The target is a tail assembly chaperone, and the binder is a nanobody, numbered sequentially along its chain.

Target sequence: MATTRTSKAAAQAEDAAEEAVDEVWLKLQTENHIPPIVIKAPGHDVLTLVEPTKDQIDAWRNAKDVEAGERALFGDQFDLVHEIFDNKPVHIWENFNVMYLKHMFGTTGDDDLKG

Starting binder sequence: DVQLVESGGGLVQAGGSLRLSCAASGFTFDDFDMYWGRQAPGKGREWVSGIDRLTGDTAYASSVKGRFTISRDNAKNTLYLQMNNLKPEDTALYYCVKVPPLLSLDDPDLPGLGYWGQGTQVTVSS

Modelled complex:
Amino acid sequence: MATTRTSKAAAQAEDAAEEAVDEVWLKLQTENHIPPIVIKAPGHDVLTLVEPTKDQIDAWRNAKDVEAGERALFGDQFDLVHEIFDNKPVHIWENFNVMYLKHMFGTTGDDDLKG
Amino acid sequence: DVQLVESGGGLVQAGGSLRLSCAASGFTFDDFDMYWGRQAPGKGREWVSGIDRLTGDTAYASSVKGRFTISRDNAKNTLYLQMNNLKPEDTALYYCVKVPPLLSLDDPDLPGLGYWGQGTQVTVSS
Repeated sequence: MATTRTSKAAAQAEDAAEEAVDEVWLKLQTENHIPPIVIKAPGHDVLTLVEPTKDQIDAWRNAKDVEAGERALFGDQFDLVHEIFDNKPVHIWENFNVMYLKHMFGTTGDDDLKG
Repeated sequence: DVQLVESGGGLVQAGGSLRLSCAASGFTFDDFDMYWGRQAPGKGREWVSGIDRLTGDTAYASSVKGRFTISRDNAKNTLYLQMNNLKPEDTALYYCVKVPPLLSLDDPDLPGLGYWGQGTQVTVSS
């Protein structure tokens, strides 16, 4: 580092660039934040489903079968999801699917989703 | 690899008919609801018609209801769209779309979440 004449101007320019990058990144992280879904079903561990990453969504769209798609979305919670829901009446699974999709991908009544 | 290959598009006079086909491979076709989407020049993607994997129940956008018929042949891994009484407004690139798990055809306004093929062009002249 040229600690003399580059110190102040270069450091200030570098700090301003870092500040601008940090502000844009923070805005991207916080706008339209989607909190985790938390389900506490009697007799089971707490199910926590976080917002899927872009890679998980891509794998979900490209899934070769239903299990692969669900594993992409639910990650390490996949086994717990099926432990909770597989022995329940099917409408409970259907209600969960609707809730999950509305929570993670839904819009505020304008259903025009452009991915 | 998942592949959706659409065919059957072309140029047709208003009032005419076309039958689109979609050959699916690389996935268990029977496991998924399927639908047709379209995109007209300079416009966004539009959901057109869907068919349920279990019941065979069909749904249609209001603009095509009564004119278009969706069907599927699970033995051939093929999705179809019979388009009758075509109008210039039907001119678009038509896409076969695989519905990922958890989505249902009861939610037809989620067109951006599907896996879209490459499309086949339909052009309707007046």

All structures and all effects of sequence changes are computed predictions, not measurements.

Once L102→T is in the binder's CDR3, affinity is predicted to be lower than that of the starting design, which serves as the template. The leucine lies against target E70, L73, F74, N97, Y100 and L101, a largely hydrophobic helical patch. Threonine reaches only E70, and the pose shifts. A short, polar side chain probably cannot fill this site, and L102 stays.

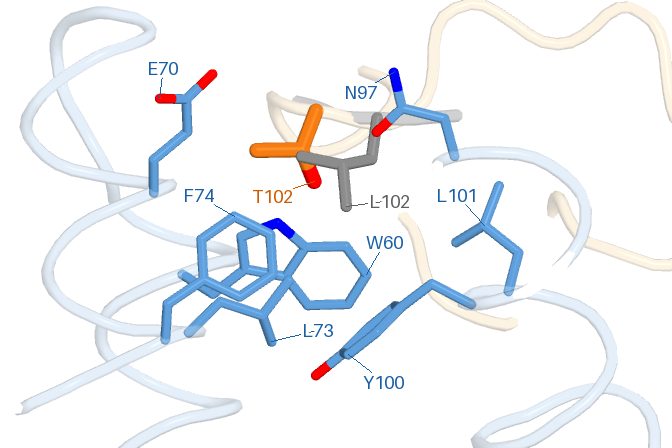
Binder L102→T near target E70, L73, F74, N97, Y100 and L101, with the old side chain gray, the new one orange and target residues blue. In every panel, a dashed line is a polar contact in that particular model; a bond that most other predictions lack is treated as absent in the text.

The next candidate pairs D31→E in CDR1 with G112→D in CDR3, and is predicted to bind more tightly than the template. Where D31 rests against target V66, the longer E31 hydrogen-bonds to its backbone, despite lying near the like charge of target D65. Binder position 112 keeps its backbone hydrogen bond to target R61. The new bond may help, but the two effects cannot be separated. Both changes enter the template.

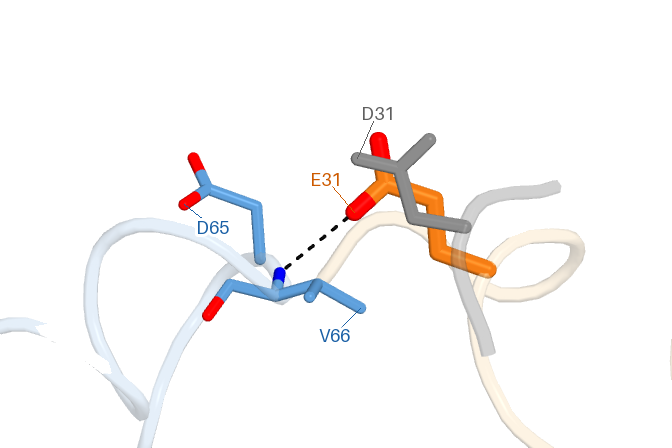
Binder D31→E with target D65 and V66.

Here D33→N, in CDR1, is examined, and predicted binding is essentially unaffected. Neither residue makes steady contact with the target, which may be why removing the charge matters little. The backbone hydrogen bond from binder D112 to target R61 disappears without evident cost. The template retains D33.

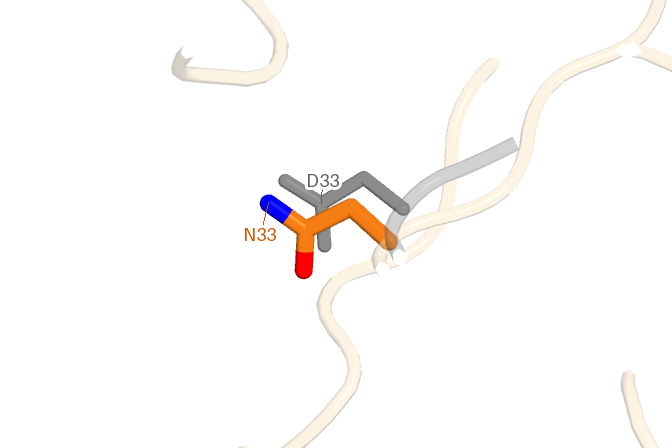
Binder D33→N, with no target residue close enough to be drawn.

Following P111→I in CDR3, the modelled complex shows improved binding. Neither side chain touches the target steadily, and the pose shifts, with binder D112 losing its backbone bond to target R61. The contacts do not explain the gain, although replacing a rigid proline may let the loop settle differently. This candidate becomes the template.

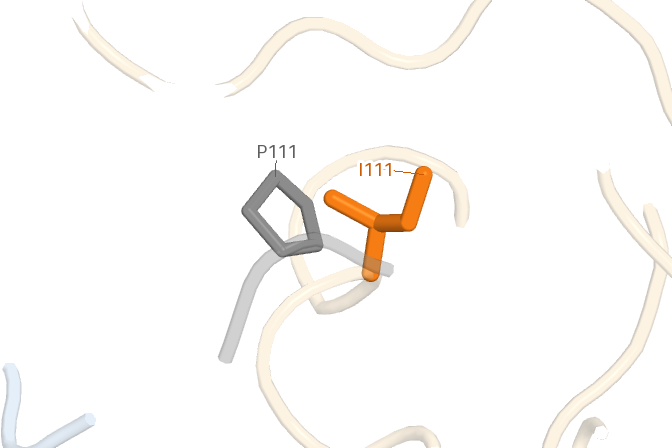
Binder P111→I, with no target residue near enough to be shown.

With F32→I in CDR1, affinity is expected to fall. The phenylalanine ring lies across target K64, D65 and V66, whereas isoleucine makes no steady contact, and binder E31 also loses its bond to the V66 backbone. The ring appears to supply reach that a smaller, branched side chain lacks, so F32 is kept.

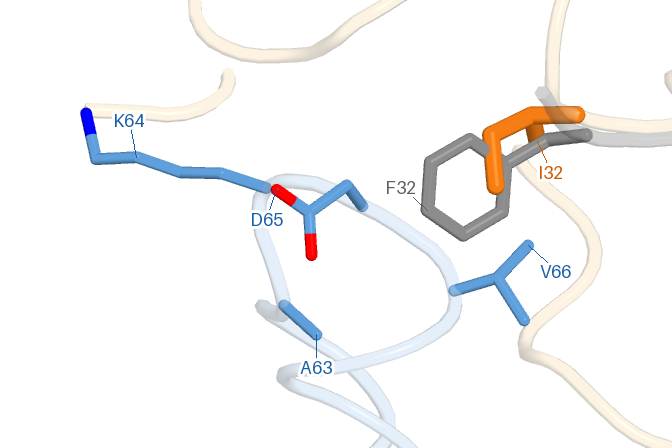
Binder F32→I beside target A63, K64, D65 and V66.

The candidate carrying T28→A in CDR1 is probably indistinguishable from the template in predicted binding. Alanine preserves the backbone-to-backbone hydrogen bond with target K64 but gives up threonine's additional bond to that residue's backbone. The extra bond seems dispensable, though the change offers no advantage and is not adopted.

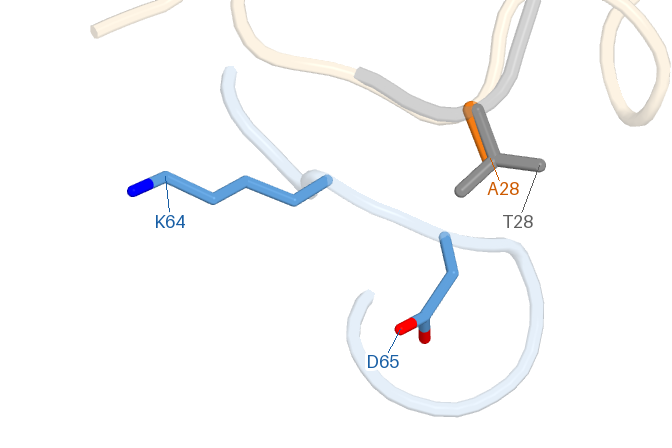
Binder T28→A with target K64 and D65.

When D112→E is examined in CDR3, computed binding is about the same. In the template, the aspartate only grazes target R61, and the longer glutamate finds no steady partner. Neither acid appears to contribute much directly, and D112 remains.

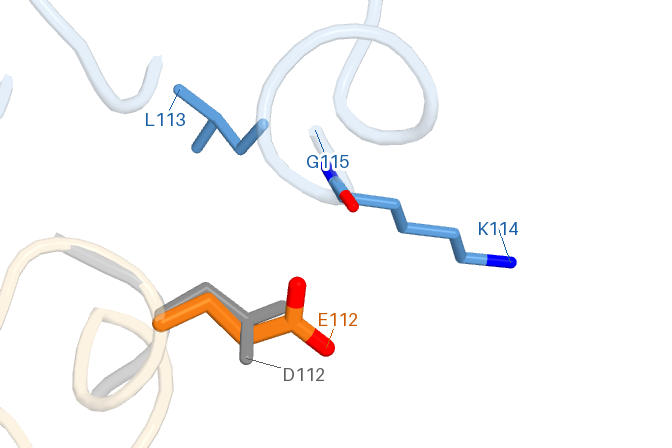
Binder D112→E with target L113, K114 and G115.

After L103→M in CDR3, the complex is predicted to bind better. The template's leucine contacts target L101, while methionine touches both L101 and W60. Its longer, flexible, unbranched side chain plausibly bridges these hydrophobic residues more easily. M103 is carried forward.

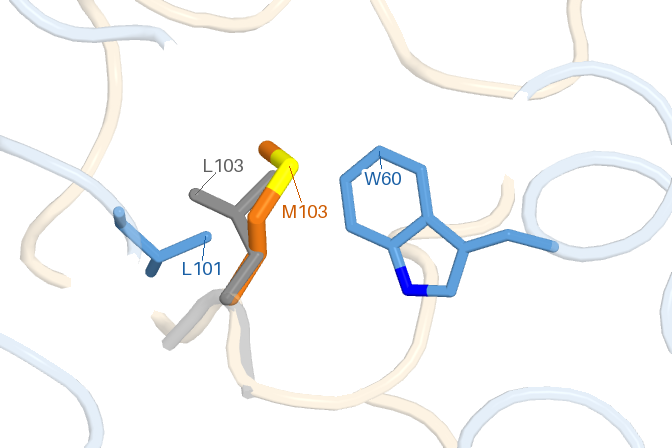
Binder L103→M with target W60 and L101.

Once P100→L is in CDR3, modelled affinity is lower. Proline sits against target W60, and leucine keeps that contact while adding target R61. The extra contact does not account for a loss; proline's restraint on the loop backbone may matter more than added surface. The template keeps P100.

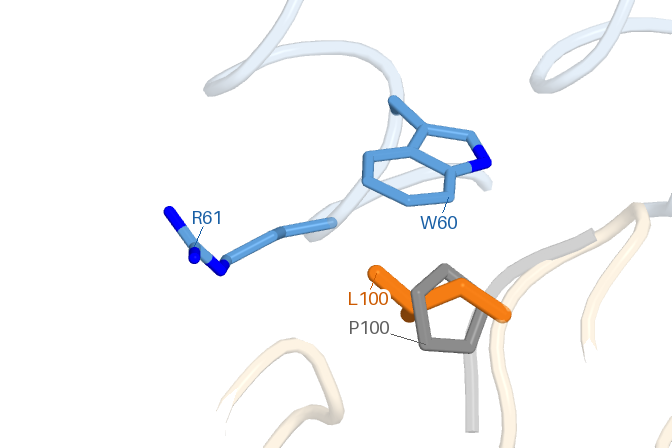
Binder P100→L with target W60 and R61.

A candidate with P100→A is expected to bind far more loosely than the template. Alanine still touches target W60, so the interface partner is unchanged. It may fare worse than leucine because it gives up nonpolar bulk as well as the rigidity of the ring. The change is discarded.

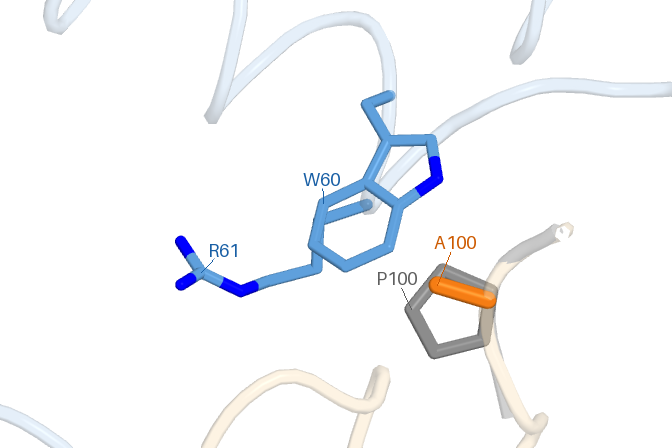
Binder P100→A with target W60 and R61.

Here L102→G is examined, and predicted binding is greatly diminished. Of the target patch that leucine covers, glycine only brushes N97 and L101, and the neighboring binder P101 loses contact with target G69. The likely cause is an emptied hydrophobic site, perhaps compounded by a floppier loop. L102 is retained.

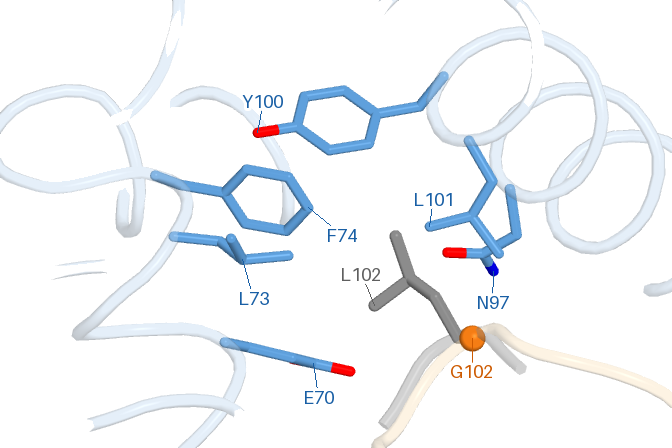
Binder L102→G with target E70, L73, F74, N97, Y100 and L101.

Following K98→W and P100→V together in CDR3, the computed complex shows severely impaired binding. In the template, K98 hydrogen-bonds to the backbone of target R61 and A63, and P100 rests on target W60. The candidate cannot be placed reliably on the target, so its contacts are unknown. Losing either the lysine's amino group or the proline's ring could be responsible, and neither change is kept.

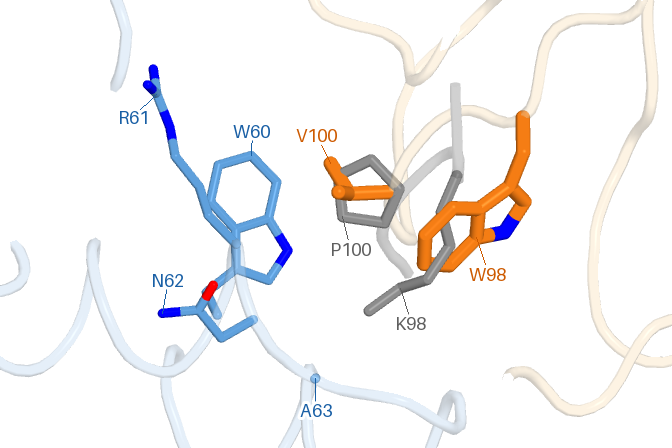
Binder K98→W and P100→V with target W60, R61, N62 and A63.

With G26→L in CDR1, predicted affinity is unchanged. Both residues make only glancing contact with target K64. The added hydrophobic side chain apparently finds nothing to bury itself against, and the template keeps its glycine.

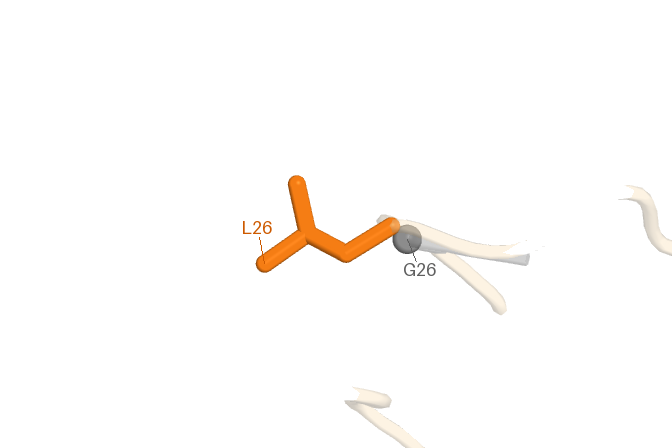
Binder G26→L, with no target residue close enough to appear.

The candidate combining F27→V in CDR1 with P100→L in CDR3 is predicted to be about level with the template. Valine keeps the phenylalanine's contact with target K64, and leucine again adds target R61 to W60. Binder V2 gains contact with K64, while binder T28 loses its additional bond to K64 and binder F32 loses target V66. Since P100→L alone is unfavorable, V27 may compensate, though the contacts do not show clearly how. Neither change is adopted.

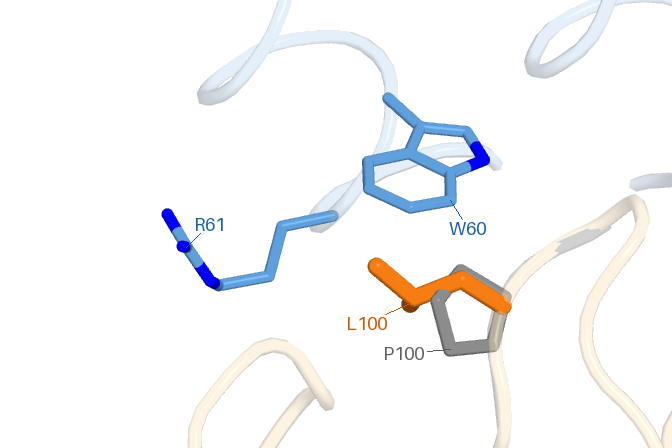
Binder P100→L, from the paired change, with target W60 and R61.

When L102→F is examined, modelled binding is diminished. Phenylalanine keeps most of leucine's partners but trades target Y100 for W93, and binder F32 loses contact with target V66. Hydrophobicity alone seems insufficient: the larger, flat ring may fit the site less well and disturb the binder's seating. Leucine stays.

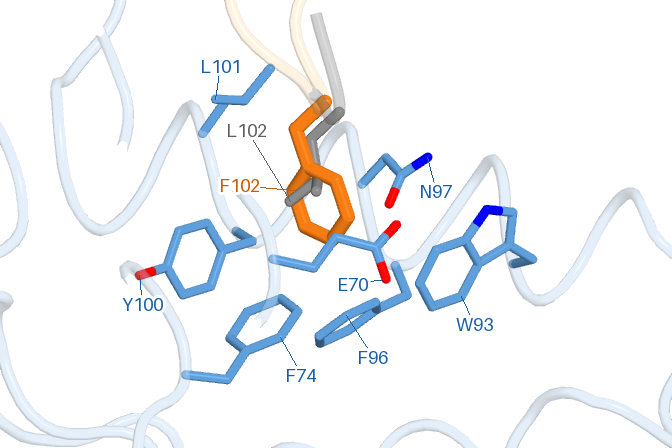
Binder L102→F with target E70, F74, W93, F96, N97, Y100 and L101.

Following F27→W in CDR1, the complex shows unchanged binding in the prediction. Tryptophan lies against target K64 just as phenylalanine does, and its larger ring gains no new partner. This position appears tolerant of size, and F27 remains.

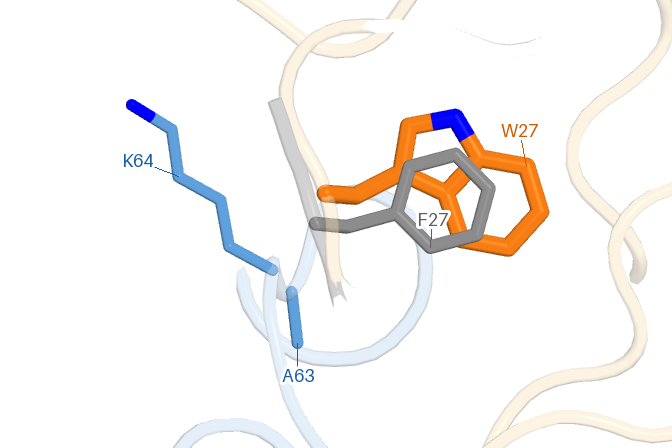
Binder F27→W with target A63 and K64.

The best design overall carries D31→E, L103→M, P111→I and G112→D. It is predicted to bind far better than the starting design, with a confidently modelled interface.

Final binder sequence: DVQLVESGGGLVQAGGSLRLSCAASGFTFDEFDMYWGRQAPGKGREWVSGIDRLTGDTAYASSVKGRFTISRDNAKNTLYLQMNNLKPEDTALYYCVKVPPLMSLDDPDLIDLGYWGQGTQVTVSS

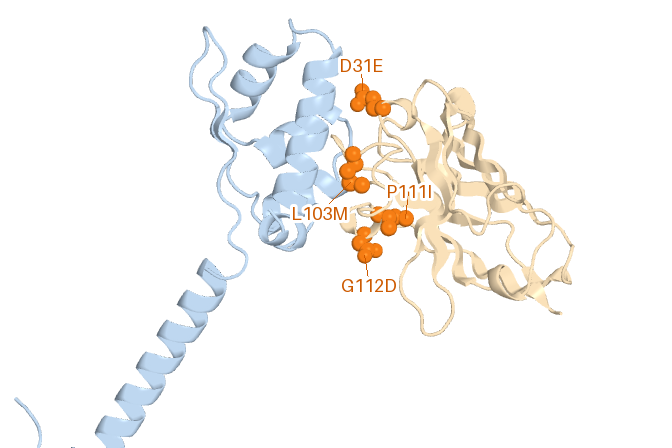
The whole final complex, with the target pale blue, the binder pale orange and side chains that differ from the start as orange spheres.

The predictions favor a binder whose CDR3 covers the target's hydrophobic helical surface with well-fitted nonpolar side chains. Binder position 102 prefers leucine, against target L73, F74, Y100 and L101, over smaller, polar or aromatic replacements. Target W60 is met by binder P100, P101, M103 and L113, with proline favored at 100 and flexible methionine at 103. Isoleucine is preferred to proline at binder position 111, apparently for indirect reasons.

Along target R61 to V66, the favored design hydrogen-bonds to the backbone through binder T28, E31, K98 and L113, and lays the aromatic ring of binder F32 across the target loop. E31 and D112 are supported only as a pair, and K98 is never changed alone. Binder positions 26, 27, 28, 33 and 112 tolerate the single changes tried on later templates, but yield no predicted gain from them. The changes to avoid are those that empty or overfill the site around binder L102, remove the ring of F32, or replace P100, particularly with a small residue.